# Nanobody variants against a GlcG/HbpS family heme-binding protein

Target, from Pseudomonadota: MTYALDSSIAQKLIVCATGMAASEYARPICVAICDDNGFLVAFLREPKSPIRSIAIAQSKAYTAARMSVETAAFHERLLQERLQLGDFCDECLTSLPGGAPVHHHDGRVIGAIGVSGLTADQDQTIATGVSREWSRKIVG

Starting nanobody, numbered sequentially along the chain: EVQLVESGGGLVQAGGSLRLFCAASGFTISDYLMAWLRQAPGKRREWVALITTDGFSLYADSVKDRFTISRDNAKNTVSLQMNSLKPEDTAIYFCARIYTSKLDLWGQGTQVTVSS

Backbone model:
């Protein structure tokens, strides 16, 4: 047991994501945080966020953890390699942008964040920004 | 009466620095996420920086590594140190309080003008 993403860290990541969304986009979101295996650690639905975002945010976090990449990058890979999600034999994957891995300061993936409720690019901007700033704070 | 009052704005040459201050009255900032936003003429309001109750900070990509947000809970103030200023940073800067995932209080703003 080393640097597992615990519920305290997960709650802070959620606060950062919703704060960023409120400040920049003024729209409600769903945020999911999972560990490095893709198991859900924490989830928040802001009231009035789209109901479909509940499952989508979780799938984005799961995918980012399992594939160790931002889901926007996974989406680009599928297009470039002419692959489909079914090729990966995992029904929980999504190619929708808005997921990002969370890294330990040694570079290892310790979990992931998934954001849904805005446009795909906006969701990805939040997920990337929160995960990147968290990794910088841990290292610094 | 709860309010936020920004100060420290002004005219500065490109490459220069300014420090903005935000004083809260009528409530204590220790329980709230605090943010800086800015709005240039004819542009939408954009987020600049955010600081959590325990001091964790986030920045917009456009200001990352140049701006530093900090809070002083004892003085009930938030500040924004702005270094390496660019003409694109010209805007009215607003301090804001975030509660329950909403901006529920902000000030009148302070003008920052960066000349080339």
């Amino acid at each position: 047991m080393t640097y597992a993403l615990d519920s305290s860290i997960a709650q802070k990541l959620i606060v950062c994501a919703t704060g960023m969304a409120a400040s920049e986009y003024a729209r409600p979101i769903c945020v999911a945080i999972c560990d490095d295996n893709g198991f859900l650690v924490a989830f928040l639905r802001e009231p009035k966020s789209p109901i479909r975002s509940i499952a989508i945010a979780q799938s984005k976090a799961y995918t980012a953890a399992r594939m160790s990449v931002e889901t926007a990058a996974f989406h680009e890979r599928l297009l470039q390699e002419r692959l489909q999600l079914g090729d990966f034999c995992d029904e929980c994957l999504t190619s929708l942008p808005g997921g990002a891995p969370v890294h330990h300061h040694d570079g290892r993936v310790i979990g992931a964040i998934g954001v849904s409720g805005l446009t795909a690019d906006q969701d990805q901007t939040i997920a990337t920004g929160v995960s990147r700033e968290w990794s910088r704070k841990i290292v610094g | 009466e709860v309010q936020l009052v920004e100060s420290g704005g002004g005219l500065v040459q490109a490459g220069g620095s300014l420090r903005l201050f935000c004083a809260a009255s009528g409530f204590t900032i220790s329980d709230y996420l605090m943010a800086w936003l800015r709005q240039a003429p004819g542009k939408r309001r954009e987020w600049v920086a955010l600081i959590t109750t325990d001091g964790f900070s986030l920045y917009a990509d456009s200001v990352k590594d140049r701006f530093t947000i900090s809070r002083d809970n004892a003085k009930n103030t938030v500040s924004l140190q702005m270094n390496s200023l660019k003409p694109e940073d010209t805007a009215i800067y607003f301090c804001a309080r975030i509660y329950t995932s909403k901006l529920d209080l902000w000030g009148q703003g302070t003008q920052v003008t960066v000349s080339s």

All structures and effects on binding are computational predictions rather than measurements.

## Phenylalanine in place of Ala35, glutamate in place of Leu58

This variant is predicted to engage the target far less strongly than the starting design, which remains the current lead. In the lead, Ala35 of CDR1 only grazes target Ser23, while Leu58 of CDR2 rests against the target's helical residues Cys16, Val130 and Glu133. The variant has no reliable pose. A carboxylate beside Glu133 could be repelled, and the new ring could crowd its neighbors, but the two effects cannot be separated.

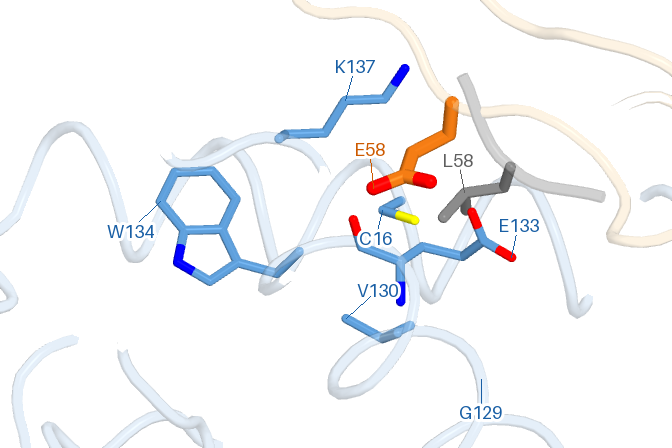
Glutamate in place of Leu58 near target Cys16, Val130 and Glu133, with the old side chain gray, the new one orange and target residues blue. Throughout, dashed lines are the polar contacts of just the one model drawn; the text counts only contacts that most of the models share.

## Tyrosine in place of Phe56

This CDR2 swap leaves the nanobody a weaker predicted binder, and the lead stands. Phe56 lies against target Cys16, Trp134 and Lys137, whereas the tyrosine variant cannot be placed with confidence. The added hydroxyl may be hard to accommodate among these largely nonpolar contacts.

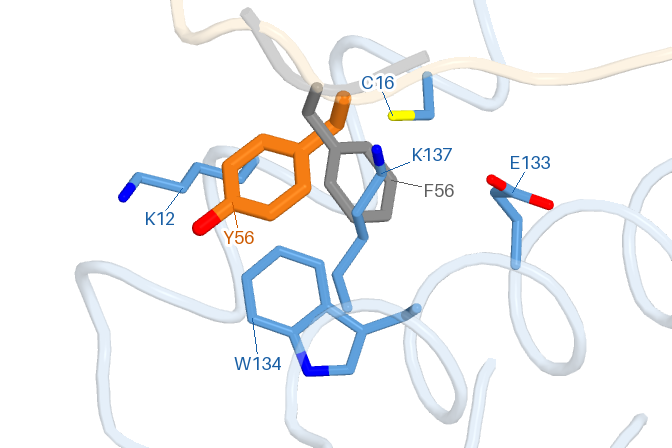
Tyrosine in place of Phe56, with target Cys16, Trp134 and Lys137.

## Glutamine in place of Asp54

Think of this CDR2 swap as a large downgrade to predicted binding; it is not kept. Asp54 forms a salt bridge with target Lys12. Glutamine is neutral and longer, and the pose becomes uncertain, suggesting that charge, reach or both matter here.

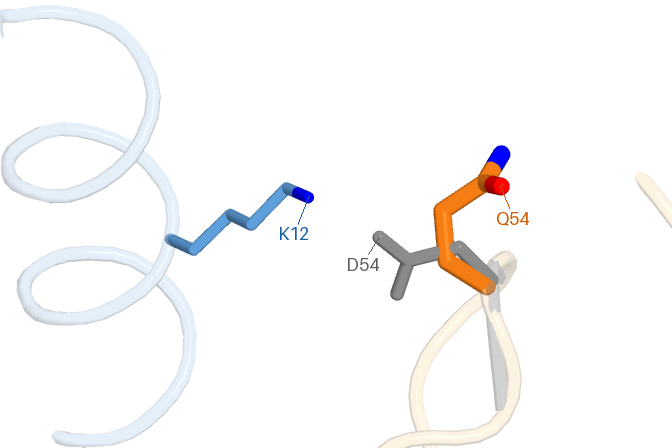
Glutamine in place of Asp54 near target Lys12, with the variant laid onto the earlier pose.

## Asparagine in place of Tyr59, valine in place of Ile98

This variant is predicted to engage the target more strongly and becomes the current lead. Binder position 59, in CDR2, only brushes target Glu133 with either residue. In CDR3, Ile98 lies against target Gly19, whereas the smaller valine skims Ala22 and Ser23.

Other contacts shift as well. Binder Ser57 gains a backbone hydrogen bond to target Lys137, and binder Ser101 and Lys102 settle against the target loop at Pro28 and Ala26, respectively. Binder Lys64 no longer sits near the like charge of target Arg132. Packing is lost between binder Leu58 and target Val130, and between binder Ser101 and target Glu46. A modest reseating may explain the gain, but neither swap can be credited alone.

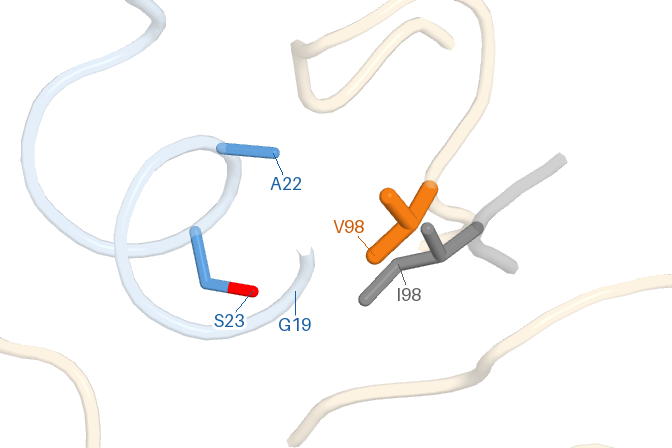
Valine in place of Ile98, with target Gly19, Ala22 and Ser23.

## Asparagine in place of Leu58

The swap leaves a much weaker predicted binder and is dropped. In the current lead, Leu58 contacts target Cys16, Met20 and Glu133; with asparagine, no dependable pose emerges. An amide of similar size probably cannot replace leucine's hydrophobic packing.

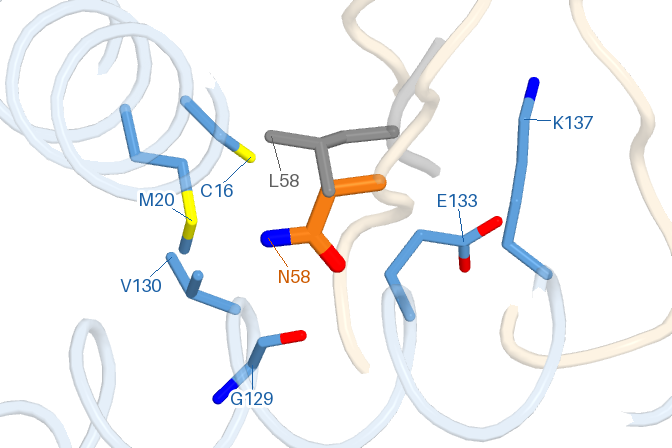
Asparagine in place of Leu58, with target Cys16, Met20 and Glu133.

## Glycine in place of Ser57, arginine in place of Ser101

Together these swaps are a large downgrade to predicted binding, so the lead is unchanged. Ser57 of CDR2 hydrogen-bonds to target Lys137, while Ser101 of CDR3 fits against target Pro28 and hydrogen-bonds to Glu46. The variant lacks a credible pose. Glycine removes a hydroxyl and arginine adds considerable bulk, but this pair alone cannot assign the loss.

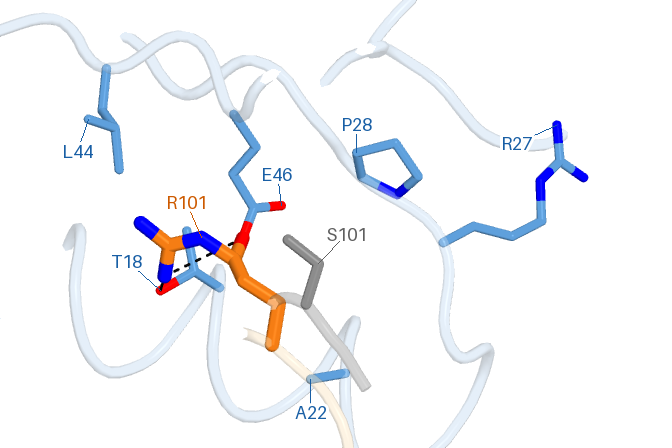
Arginine in place of Ser101, with target Arg27, Pro28 and Glu46.

## Asparagine in place of Leu33

This CDR1 variant is expected to engage the target far less strongly than the lead and is set aside. Leu33 packs against target Val15, while asparagine makes only glancing contact with Val15 and Gly19. This nonpolar stretch of helix apparently needs a hydrophobic partner.

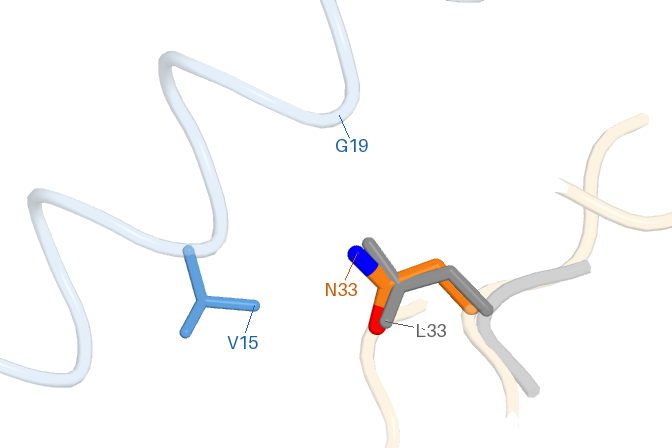
Asparagine in place of Leu33, with target Val15 and Gly19.

## Glycine in place of Leu58

Glycine leaves the nanobody a far weaker binder in the model and is not retained. The side chain that meets target Cys16, Met20 and Glu133 is gone, and the pose is unresolved. Since glycine adds no polar group, the loss of leucine's packing is a likely cause, perhaps compounded by a looser backbone.

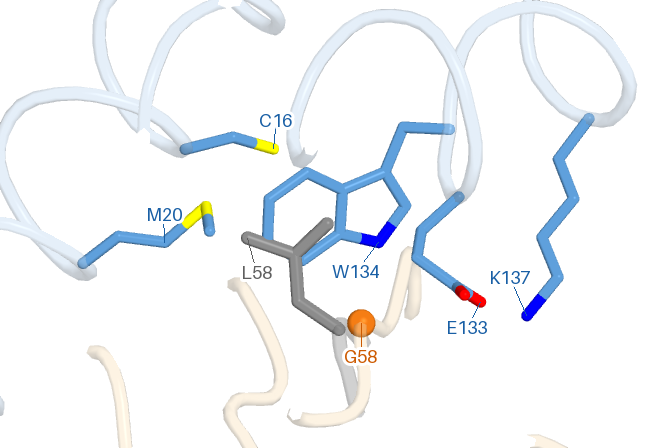
Glycine in place of Leu58, with target Cys16, Met20 and Glu133.

## Glycine in place of Ser57

Think of this swap as an upgrade to predicted binding; it gives the new lead. Serine's hydrogen bonds to target Lys137 give way to light contact with Glu133 and Lys137. However, binder Leu58 regains target Val130, and binder Asn59 forms a backbone hydrogen bond to target Glu133. Glycine's flexibility may let its neighbors seat better. The result also implicates Arg101 in the earlier paired loss.

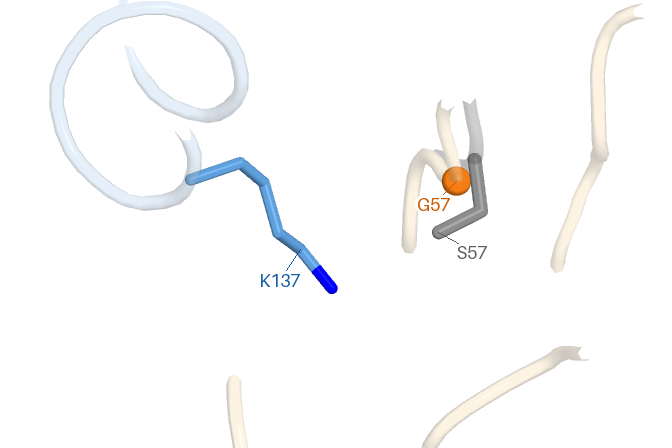
Glycine in place of Ser57, with target Lys137.

## Isoleucine in place of Leu50, tryptophan in place of Leu58

This double CDR2 variant is computed to engage the target much less strongly than the lead, and neither swap is kept. Ile50 preserves leucine's contact with target Gly19 and adds Met20. Trp58 keeps target Cys16 and Glu133 but trades Val130 for Lys12. Binder Phe56 likewise moves from target Cys16 to Lys12, and binder Thr52 gains packing against target Val15. The bulky indole may displace Phe56, although a contribution from Ile50 cannot be excluded.

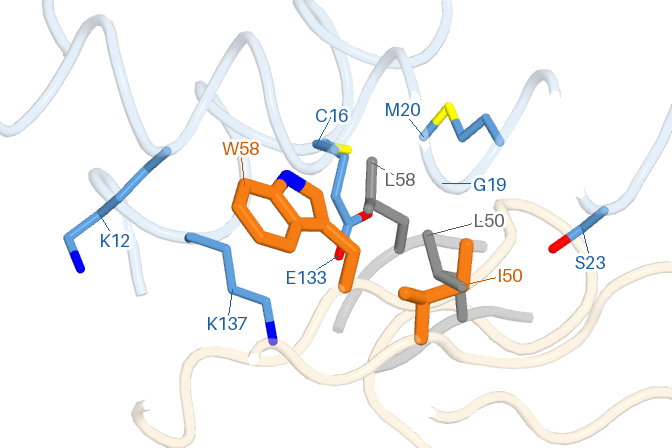
Tryptophan in place of Leu58 and isoleucine in place of Leu50, with target Lys12, Cys16, Gly19, Met20 and Glu133.

## Glutamine in place of Lys102

This CDR3 swap leaves a predicted binder about as good as the lead, which keeps its lysine. Both side chains lie against target Ala26, so the contact probably does not depend on a positive charge.

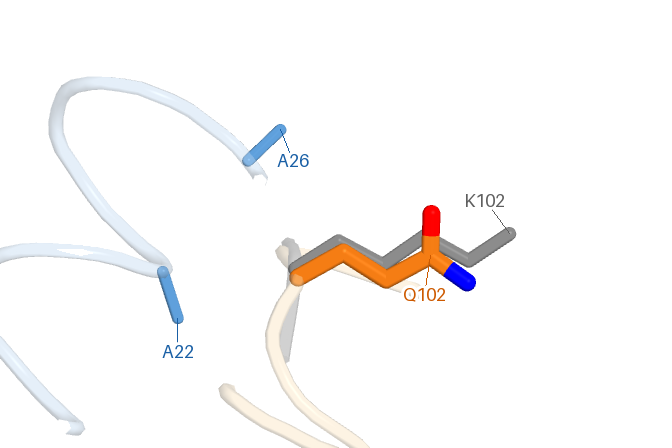
Glutamine in place of Lys102, with target Ala22 and Ala26.

## Glutamine in place of Asn59

The swap is a downgrade to modelled binding and is not adopted. The backbone hydrogen bond from Asn59 to target Glu133 is replaced by a hydrogen bond from glutamine to target Lys137. The shorter amide may better suit the close approach to Glu133.

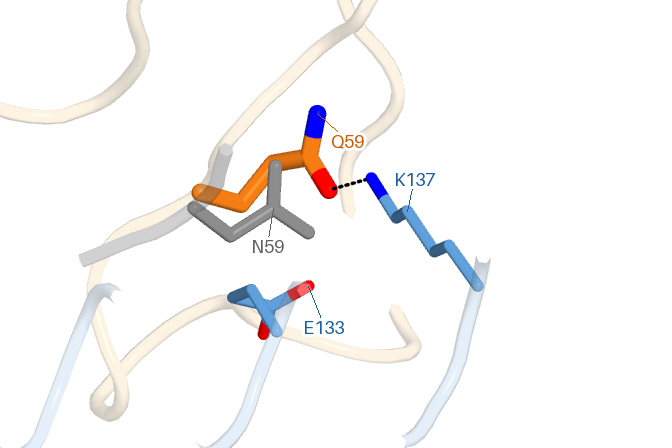
Glutamine in place of Asn59, with target Glu133 and Lys137.

## Glutamate in place of Asp54, alanine in place of Phe56

This variant is predicted to engage the target far less strongly, and the lead holds. No trustworthy pose remains. Glutamate keeps the charge that pairs with target Lys12 but extends its reach, while alanine removes the ring that meets target Cys16, Trp134 and Lys137. Either change could be responsible.

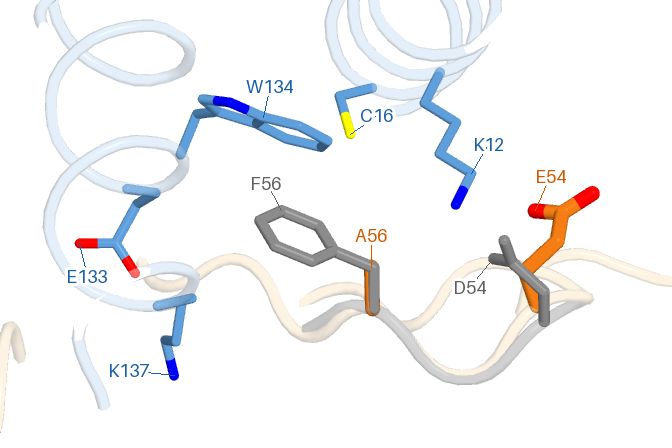
Alanine in place of Phe56 and glutamate in place of Asp54, laid onto the earlier pose, with target Lys12, Cys16, Trp134 and Lys137.

## Phenylalanine in place of Leu58

Phenylalanine leaves a much weaker predicted binder and is discarded. The ring retains target Cys16 and Glu133 but loses Val130. Binder Leu50 gains contact with target Cys16, while binder Phe56 again leaves Cys16 for Lys12. This echo of the tryptophan variant suggests that position 58 needs leucine's size and shape as well as its hydrophobicity.

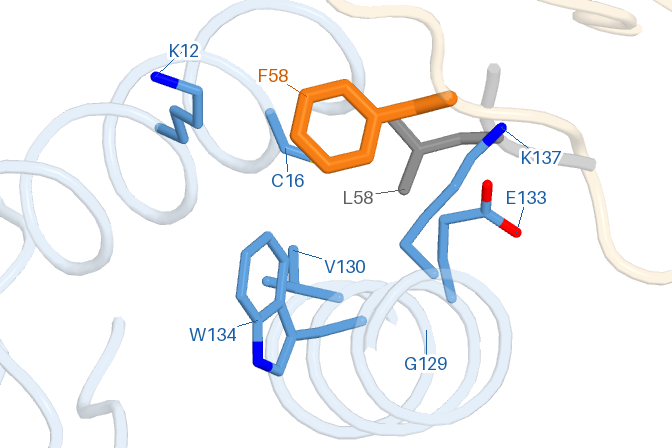
Phenylalanine in place of Leu58, with target Cys16, Val130 and Glu133.

## Proline in place of Thr52, glycine in place of Phe56

Think of this CDR2 pair as a large downgrade to expected binding; the lead is unchanged. Thr52 lightly touches target Val15 and Cys16, and Phe56 packs against target Cys16, Trp134 and Lys137. The variant's placement is uncertain. Losing the ring is a plausible cause, though proline could also distort the loop.

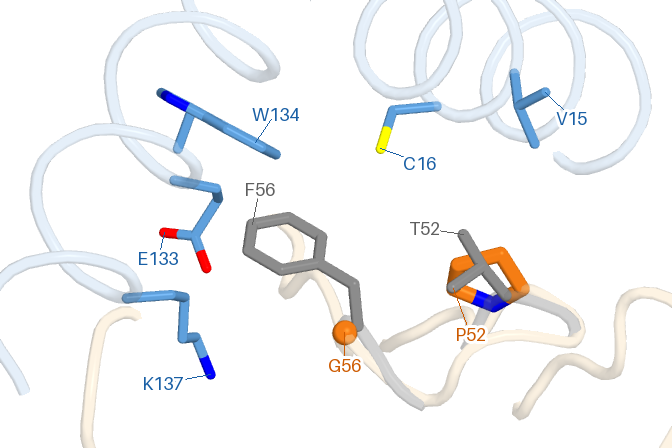
Glycine in place of Phe56 and proline in place of Thr52, laid onto the earlier pose, with target Val15, Cys16, Trp134 and Lys137.

## Isoleucine in place of Thr52

This variant is predicted to engage the target more strongly and takes over as the lead. Threonine's slight contact with target Val15 and Cys16 becomes full packing. Isoleucine keeps the beta branch but replaces the hydroxyl with an ethyl group, probably filling spare room against the nonpolar helix surface.

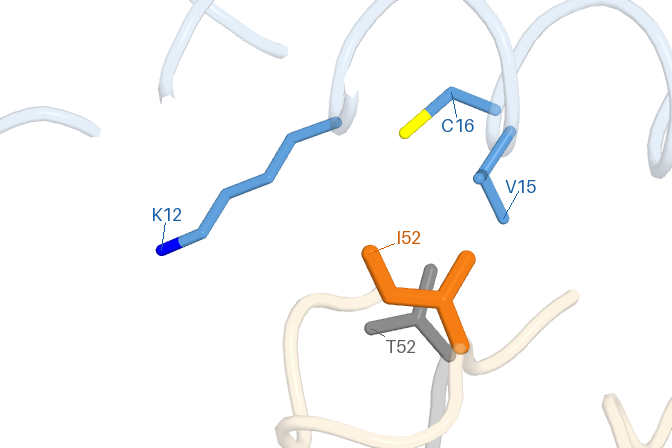
Isoleucine in place of Thr52, with target Val15 and Cys16.

## Tyrosine in place of Asn59

Restoring the original residue leaves a weaker predicted binder, so asparagine stays. In this lead, Asn59 makes backbone hydrogen bonds to target Arg132 and Glu133, whereas tyrosine merely brushes Glu133. Binder Phe56 gains contact with target Glu133, but framework Trp47 loses its backbone hydrogen bond to target Glu24. As with glutamine, a larger side chain seems to hinder close seating against this helix.

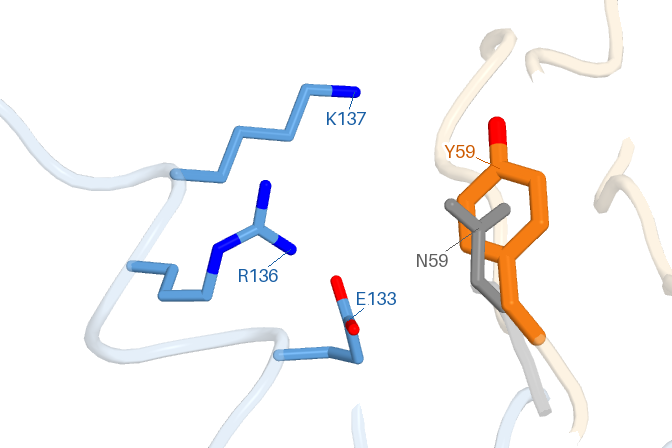
Tyrosine in place of Asn59, with target Glu133, Arg136 and Lys137.

## Final design and what the predictions favor

The best design carries isoleucine in place of Thr52, glycine in place of Ser57, asparagine in place of Tyr59 and valine in place of Ile98. It is predicted to bind far better than the starting nanobody, with a confidently modelled interface.

Final sequence: EVQLVESGGGLVQAGGSLRLFCAASGFTISDYLMAWLRQAPGKRREWVALIITDGFGLNADSVKDRFTISRDNAKNTVSLQMNSLKPEDTAIYFCARVYTSKLDLWGQGTQVTVSS

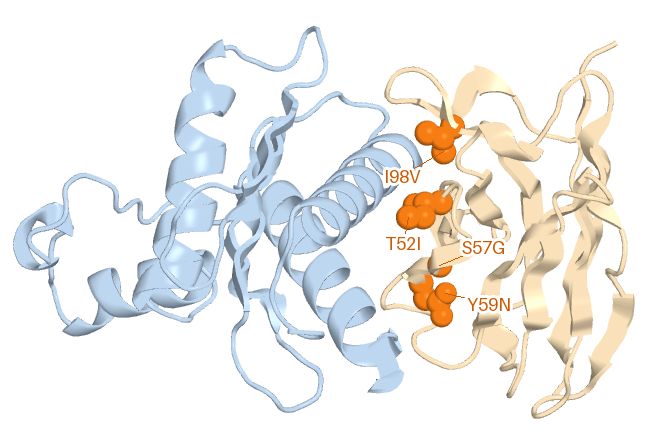
The final complex, with the target pale blue, the binder pale orange and side chains that differ from the start as orange spheres.

The predictions favor well-fitted hydrophobic side chains against the target's helices: binder Leu33 and Ile52 at target Val15, binder Phe56 at target Cys16 and Trp134, and binder Leu58 between target Cys16 and Val130. They also favor binder Asp54 opposite target Lys12, glycine at binder position 57, and a short amide at 59 near target Arg132 and Glu133.

Framework contacts complete the modelled interface, although no swap tests them: Trp47 meets target Met20, Ser23 and Glu24, while Asp61 and Asp65 pair with target Arg132 and Arg136. In CDR3, the small Ser101 fits beside target Pro28 and Glu46, position 102 accepts lysine or glutamine, and the separate contribution of Val98 is unknown.

On the binder, the predictions argue against polar residues, glycine or aromatic rings at 58, asparagine at 33, tyrosine at 56, glutamine at 54 and larger side chains at 59. Arginine at 101 and removal of the Phe56 ring also appear unfavorable, though that evidence comes only from paired swaps.